Designing an antibody against a sigma factor domain

How can one binder suit a surface that mixes exposed hydrocarbon with both kinds of charge? That is the problem at this site on an RNA polymerase sigma factor 70 region 4 type 2 domain-containing protein from Streptosporangiales, where leucines lie near an acidic stretch and an arginine-rich helix.

The target sequence is: MGEAMDMLADSDRELLALTLWEGLDPGEIATVLGCSRNAVRIRLHRARKRFAKALEKTRPSAAGFASRPLIEKESG

The starting antibody Fv is: VH: EVQLQQSGAELVKPGASVKISCKASGYIFDLHWMNWVKQSRGKSLEWIGYIYPLSGRTNYNQRFKGKATLTVDKSSSTAYIQLNSLTSEDSAVYYCARGQIDEAGTMDYWGQGTSVTVSS VL: DIVMTQTTSSLSASLGDRVTISCRASQDLSKFLNWYQQKPDGTVKLLLYYASSLQSGVPSRFSGSGSGTDYSLTISNLEPEDIATYYCQQDSNKPITFGGGTKLEIK

This is the structural model for those sequences.
């Protein structure tokens, strides 16, 4: 996960960190960033798409969603 | 395929507590807010709150603070609602509903609902 | 709390008709309004979000319009599976609130 985050532009990384680690909803993110909620909505969608592609490049052994052991270890 | 499978119907006595489960599959559970919605017989839908599974952060409708507690188990991709101090006014169908990744309150997939009946 | 009003509680229409369901908010929503379909068996599906955006897998005979406080859902060419109750829902301010619903019956 950290390696995929490092492949992203700074603005994408900041946006995803607010969602992934801080758990903010789009309205809260808009307040933090001082921009419109619609702008957050669009940017978040695009950032998530780019992050998914970055994850595919750094996790060649992933078996798809059914192999969630990595996520479970992260949450444990 | 996104699916939300809720636990079965509950018949409980006044003053008791109940815990309803919502098991998610077909998507990354941690990354979507999970909403809970109440529907009393013949009534509209009431938003209870939502929880972000990765962080455990919650937002509650003030009307349900003290009544409802939202939790998750990330290892089993399961969301829970616990309802306390039940009265007949708590008798309803309870839904879990996944928030769209871009908008937590846009509920794009719903569980089948869990009926709770509070009787003496 | 933002009050969502669906003044028509039930509608009856014929197969193939076009119907419009209205929803009014007590304050401006800036298009943060969604529409849901609840079938008689209790199954709930998202139809439209952000006033007019069609959810994936929803037939194009469903459309939405409106801004500010006044929104509507239009169903063209009614089909038997459209028998349901339709709810509007705002996500402009917390708490999230729903309209009272409009029950659609096909004669």
């Amino acid at each position: 996960m950290g390696e995929a985050m490092d492949m992203l532009a700074d603005s994408d990384r900041e946006l995803l960190a607010l969602t992934l680690w801080e758990g903010l909803d789009p309205g809260e993110i808009a307040t933090v960033l001082g921009c419109s909620r619609n702008a957050v909505r669009i940017r978040l969608h695009r950032a998530r798409k780019r992050f998914a592609k970055a994850l595919e490049k750094t996790r060649p052994s992933a078996a798809g969603f059914a192999s969630r052991p990595l996520i479970e270890k992260e949450s444990g | 395929e996104v699916q939300l499978q809720q636990s079965g119907a509950e018949l409980v006595k006044p003053g008791a507590s109940v815990k309803i489960s919502c098991k998610a599959s077909g998507y990354i559970f941690d990354l979507h807010w999970m909403n809970w919605v109440k529907q009393s017989r013949g009534k509209s839908l009431e938003w209870i709150g939502y929880i972000y599974p990765l962080s455990g952060r919650t937002n509650y409708n003030q009307r349900f603070k003290g009544k409802a507690t939202l939790t998750v188990d990330k290892s089993s991709s399961t969301a829970y609602i616990q309802l306390n101090s039940l009265t007949s006014e708590d008798s309803a169908v309870y839904y879990c509903a996944r928030g769209q990744i871009d908008e937590a309150g846009t509920m794009d997939y719903w569980g089948q609902g869990t009926s709770v009946t509070v009787s003496s | 709390d933002i009050v969502m009003t669906q003044t028509t509680s039930s509608l009856s229409a014929s197969l193939g008709d076009r119907v419009t369901i209205s929803c009014r908010a007590s304050q401006d929503l800036s298009k943060f309004l969604n529409w849901y379909q609840q079938k008689p068996d209790g199954t709930v599906k998202l139809l439209l979000y952000y006033a007019s955006s069609l959810q994936s897998g929803v037939p194009s005979r469903f459309s939405g319009s409106g801004s500010g406080t006044d929104y509507s859902l239009t169903i063209s060419n009614l089909e038997p599976e459209d028998i349901a109750t339709y709810y509007c829902q705002q996500d402009s301010n917390k708490p999230i609130t729903f309209g009272g619903g409009t029950k659609l019956e096909i004669k």

All structures and binding outcomes here are predictions, with no affinity measurement behind them. Binder residues carry HC or LC for the heavy or light chain and are numbered sequentially along each, while unprefixed residues are the target's. Each variant is compared with the parent sequence, the best design so far.

What does HC S55A do in CDR-H2? Predicted affinity rises sharply. The serine only grazes W21 and G23, and alanine sits just as lightly against L20 through G23. The pose shifts, however, and HC R57 gains a salt bridge to E28. Removing the hydroxyl may let the loop settle more comfortably against the target. This edit enters the parent sequence.

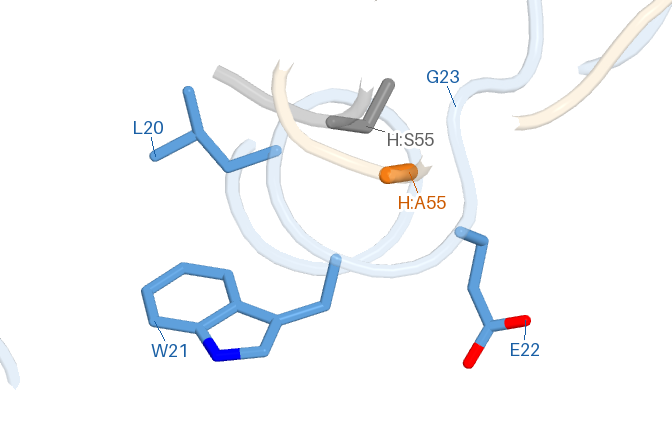
HC S55A is shown near L20, W21, E22 and G23, with the old side chain gray, the new one orange and target residues blue. Each close-up shows one of several predicted models, with close polar atoms joined by dashes; the description keeps to bonds found in a majority of the models.

How does HC E103Y fare in CDR-H3? It is computed to be strongly unfavorable. The glutamate forms salt bridges with R37 and R41, whereas the tyrosine variant cannot be placed reliably on the target. A bulky neutral ring is probably a poor substitute for an acid beside these arginines, and glutamate stays.

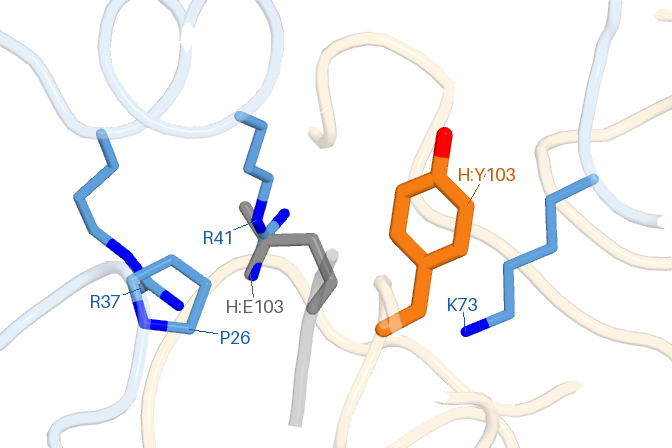
HC E103Y is shown with P26, R37, R41 and K73.

What about HC I101K, in the same loop? This is predicted to be neutral. Like isoleucine, lysine lies against R48 and hydrogen bonds to it through the backbone, perhaps because its long hydrocarbon stem can do similar work. It also adds a salt bridge to E74, but with no net benefit, so isoleucine remains.

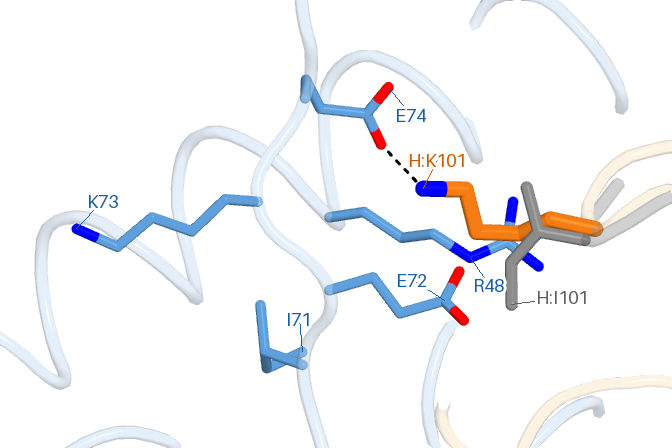
HC I101K is shown with R48 and I71 through E74.

What follows from HC R57H in CDR-H2? The modelled interface deteriorates. Histidine still rests on G23 and L24, and adds E22, but the salt bridge to E28 becomes a hydrogen bond. New contacts elsewhere in the shifted pose do not compensate. Arginine's reach and dependable charge seem better suited to this acidic patch, and it is retained.

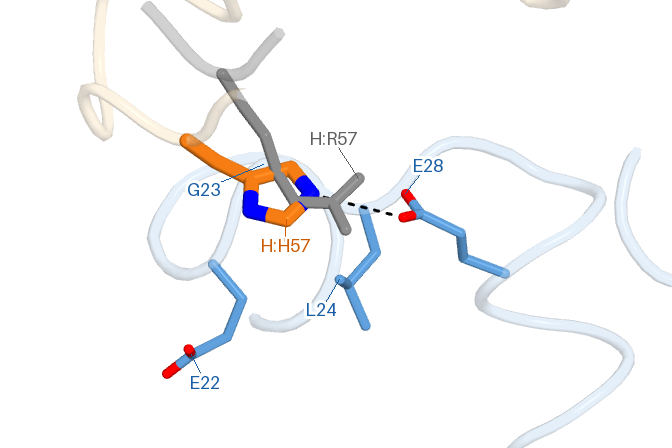
HC R57H is shown with E22, G23, L24 and E28.

How does HC R98K compare, at the base of CDR-H3? Predicted affinity falls. Arginine pairs with E72, while lysine finds no lasting partner and the pose moves. The charge is the same, so arginine's length or broad hydrogen-bonding tip may be what counts. The parent sequence stands.

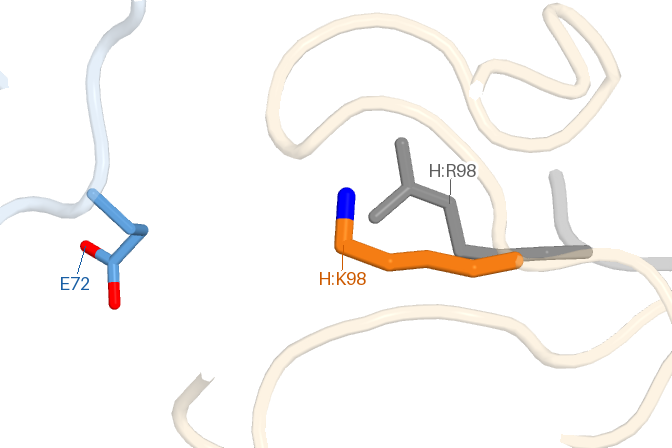
HC R98K is shown with E72.

What happens with LC D91R in CDR-L3? It is expected to reduce affinity greatly. The aspartate holds R37 through a salt bridge and a backbone hydrogen bond, but with arginine no dependable pose emerges. Repulsion between like charges is the likely cause, and the edit is dropped.

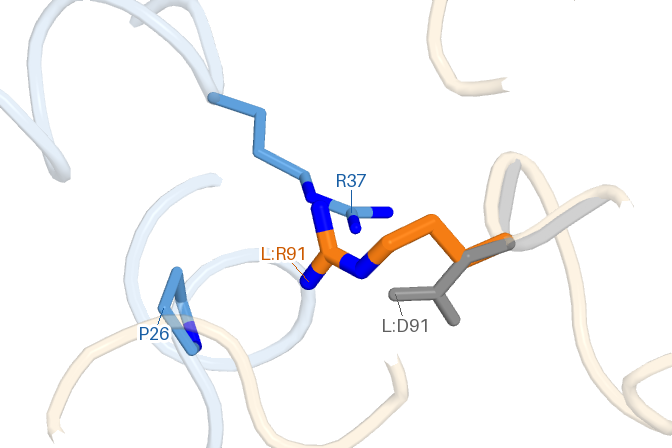
LC D91R is shown with P26 and R37, the variant laid onto the earlier pose.

Where does HC A55L lead? The edit is predicted to be highly deleterious. Alanine just brushes L20 through G23, and the leucine variant has no convincing bound arrangement. Those light contacts may mark a tight space with little room for a branched side chain. Alanine stays.

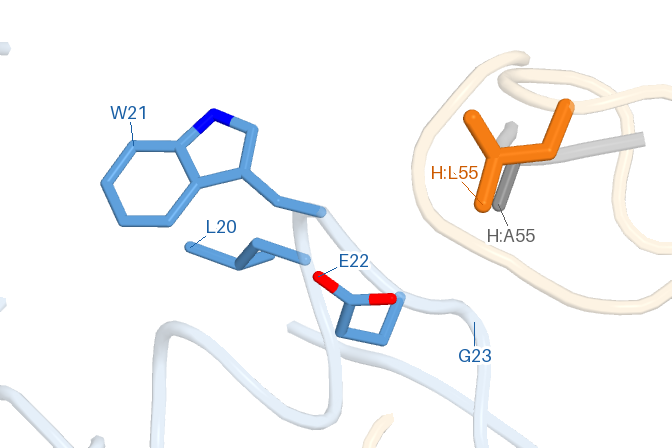
HC A55L is shown with L20, W21, E22 and G23.

What do LC F32L and LC D91Y do together? Predicted affinity holds about steady. In CDR-L1, leucine leans on R37 as phenylalanine does. The tyrosine keeps the backbone hydrogen bond to R37 but loses the salt bridge, while LC K94 gains one with E28. An acid at LC position 91 thus seems dispensable in this combination, though neither edit is adopted.

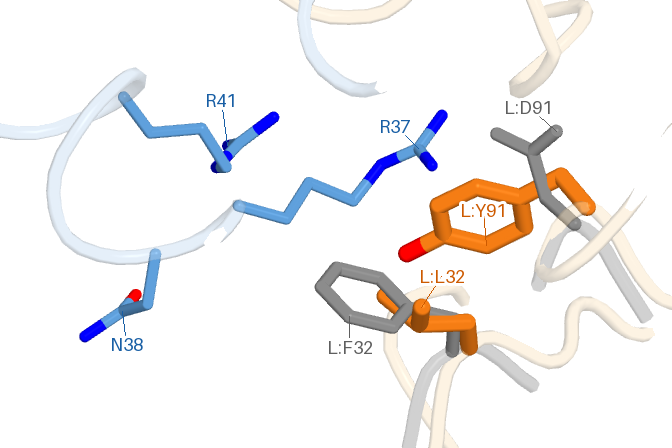
LC F32L and LC D91Y are shown with R37, N38 and R41.

And HC A55F combined with LC D91Q? The modelled interface deteriorates severely. Where the parent sequence has alanine near L20 through G23 and aspartate paired with R37, the variant has no trustworthy pose. Crowding by the ring would fit the leucine result, but the two edits cannot be judged separately. Both are discarded.

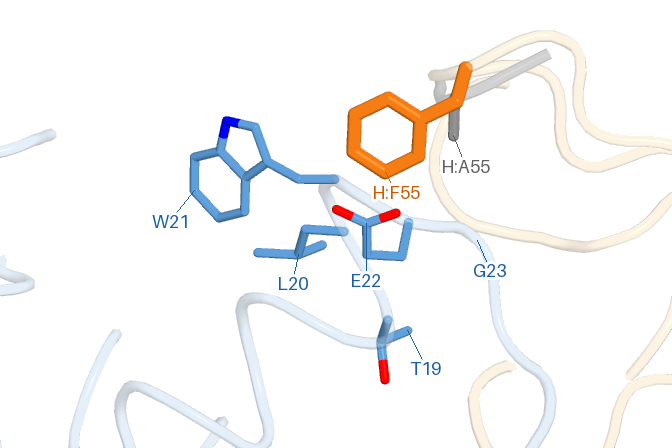
HC A55F is shown with T19 through G23, the variant laid onto the earlier pose.

What comes of HC L31F with HC Q100E? The pair is expected to enhance affinity. In CDR-H1, leucine hardly reaches L20, whereas phenylalanine nestles against M1, L20, F51, L55 and F65. In CDR-H3, a glutamine with no stable partner becomes a glutamate bridging to R48. The pose shifts, and HC E103 loses its salt bridge to R37. Both the hydrophobic burial and the new charge pair could contribute, and the edits go forward together.

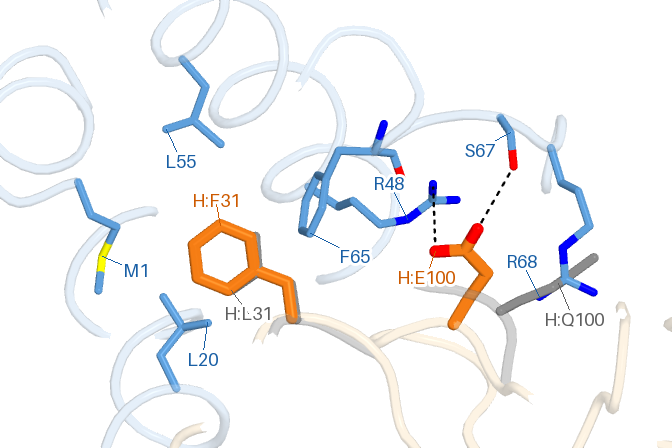
HC L31F and HC Q100E are shown with M1, L20, R48, L55, F65, S67 and R68, the old binder laid onto the new pose.

How does LC F32L fare alongside LC Q55M? Predicted affinity falls steeply. Phenylalanine now spans R37, N38 and R41, while leucine reaches only R37. Neither side chain at LC position 55, in CDR-L2, steadily touches the target. Contacts also rearrange elsewhere, including loss of the bridge from HC E100 to R48, but they do not reveal which edit is responsible. Neither is kept.

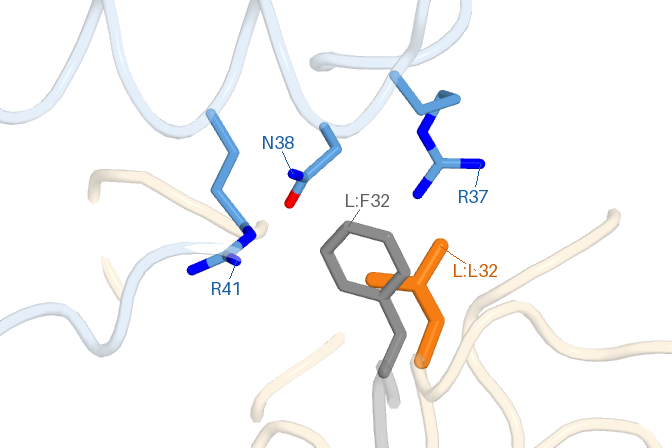
LC F32L is shown with R37, N38 and R41.

What is the effect of HC Y52F in CDR-H2? It is computed to be favorable. Both rings press on T19 and L20, and in the variant HC E100 gains packing against R48 and HC I101 against L44. Tyrosine's hydrogen bond to the T19 backbone, present at the start, is already absent in the parent sequence, so the edit may spare the cost of burying an unpaired hydroxyl. It is carried forward.

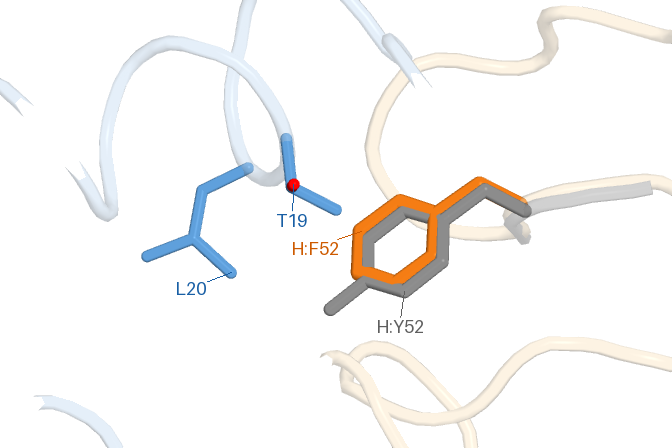
HC Y52F is shown with T19 and L20.

What does LC F32L do alone? Predicted affinity is essentially unchanged. Leucine again keeps R37 and gives up N38 and R41, and the pose shifts. This tolerance casts suspicion on LC Q55M, or the combination, for the earlier drop, although the parent sequence has since changed. Phenylalanine remains.

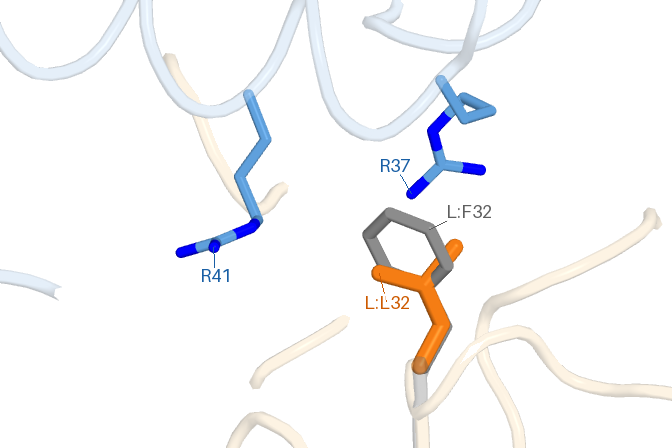
LC F32L is shown with R37 and R41, the old binder laid onto the new pose.

How about HC I101S? This is predicted to be strongly deleterious. Isoleucine now lies against T19 and L44, whereas serine touches R48 instead. The pose moves, and HC F31 loses F51 and L55. Since lysine was tolerated earlier, the position probably needs a substantial stretch of hydrocarbon, which serine lacks. Isoleucine is kept.

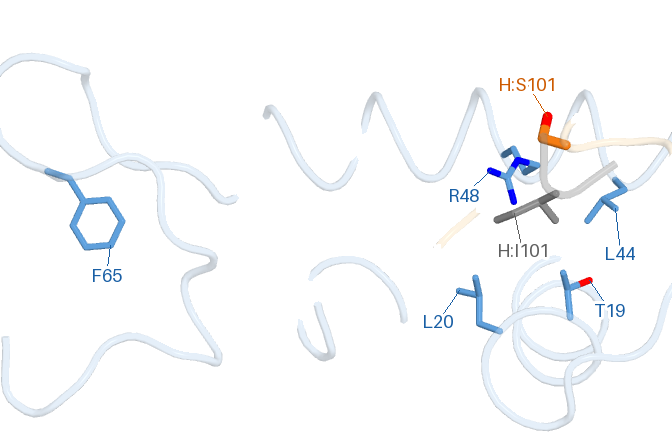
HC I101S is shown with T19, L20, L44, R48 and F65.

What results from HC A55F with LC S53M? The pair is computed to be very unfavorable. The ring presses on L20 through G23, which alanine only skims, and in CDR-L2 methionine reaches I71 where serine has no steady contact. Meanwhile HC F31 loses F51, HC W33 loses T19 and HC I101 loses L44. The ring may wedge these apart, though methionine could share the blame. Neither edit is adopted.

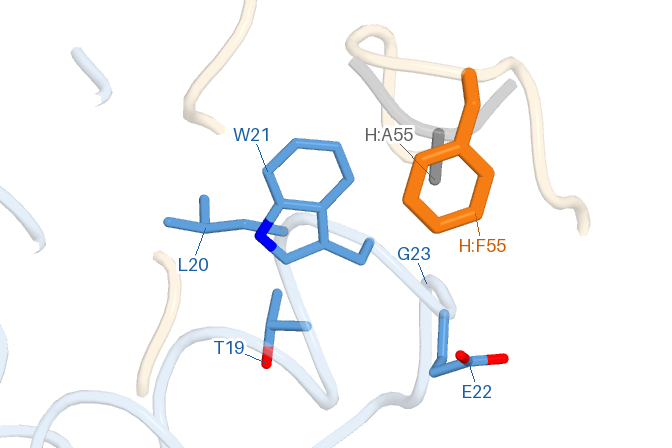
HC A55F is shown with T19, L20, W21, E22 and G23.

The best design overall therefore carries HC L31F, Y52F, S55A and Q100E, with LC unchanged. Its interface is modelled with confidence, and its predicted affinity is far above that of the start.

Its sequence is: VH: EVQLQQSGAELVKPGASVKISCKASGYIFDFHWMNWVKQSRGKSLEWIGYIFPLAGRTNYNQRFKGKATLTVDKSSSTAYIQLNSLTSEDSAVYYCARGEIDEAGTMDYWGQGTSVTVSS VL: DIVMTQTTSSLSASLGDRVTISCRASQDLSKFLNWYQQKPDGTVKLLLYYASSLQSGVPSRFSGSGSGTDYSLTISNLEPEDIATYYCQQDSNKPITFGGGTKLEIK

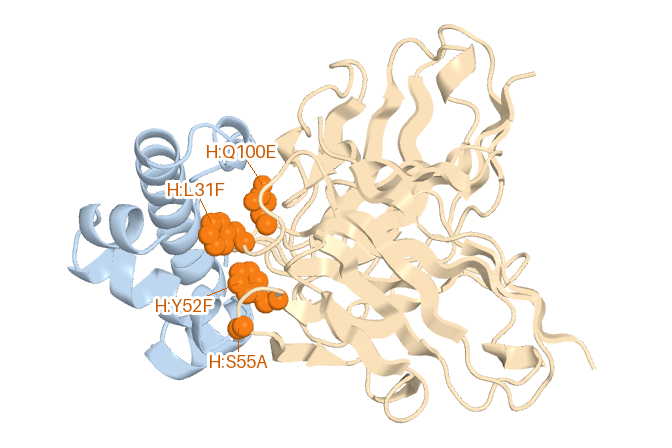
The final complex is shown with the target pale blue, the binder pale orange and the side chains that differ from the start as orange spheres.

So what does this target want? The predictions favor nonpolar side chains over its hydrophobic surface: HC F31 against M1, F51 and L55, HC F52 against T19 and L20, and HC I101 against T19 and L44. They favor acids facing the arginine-rich helix, with HC E100 and HC D102 at R48 and HC E103 at R41, and arginine at HC positions 57 and 98. The support for HC F31 and HC E100 is joint. HC W33, HC Y50 and LC K94 also hold the region around D25, though they were never varied.

Near R37 the predictions allow some latitude, accepting leucine at LC position 32 and, alongside it, tyrosine at LC position 91. They argue against a positive charge at LC position 91, trading HC E103 for tyrosine, shrinking HC I101 to serine, and adding bulk at HC position 55, where a small, nonpolar alanine fares best.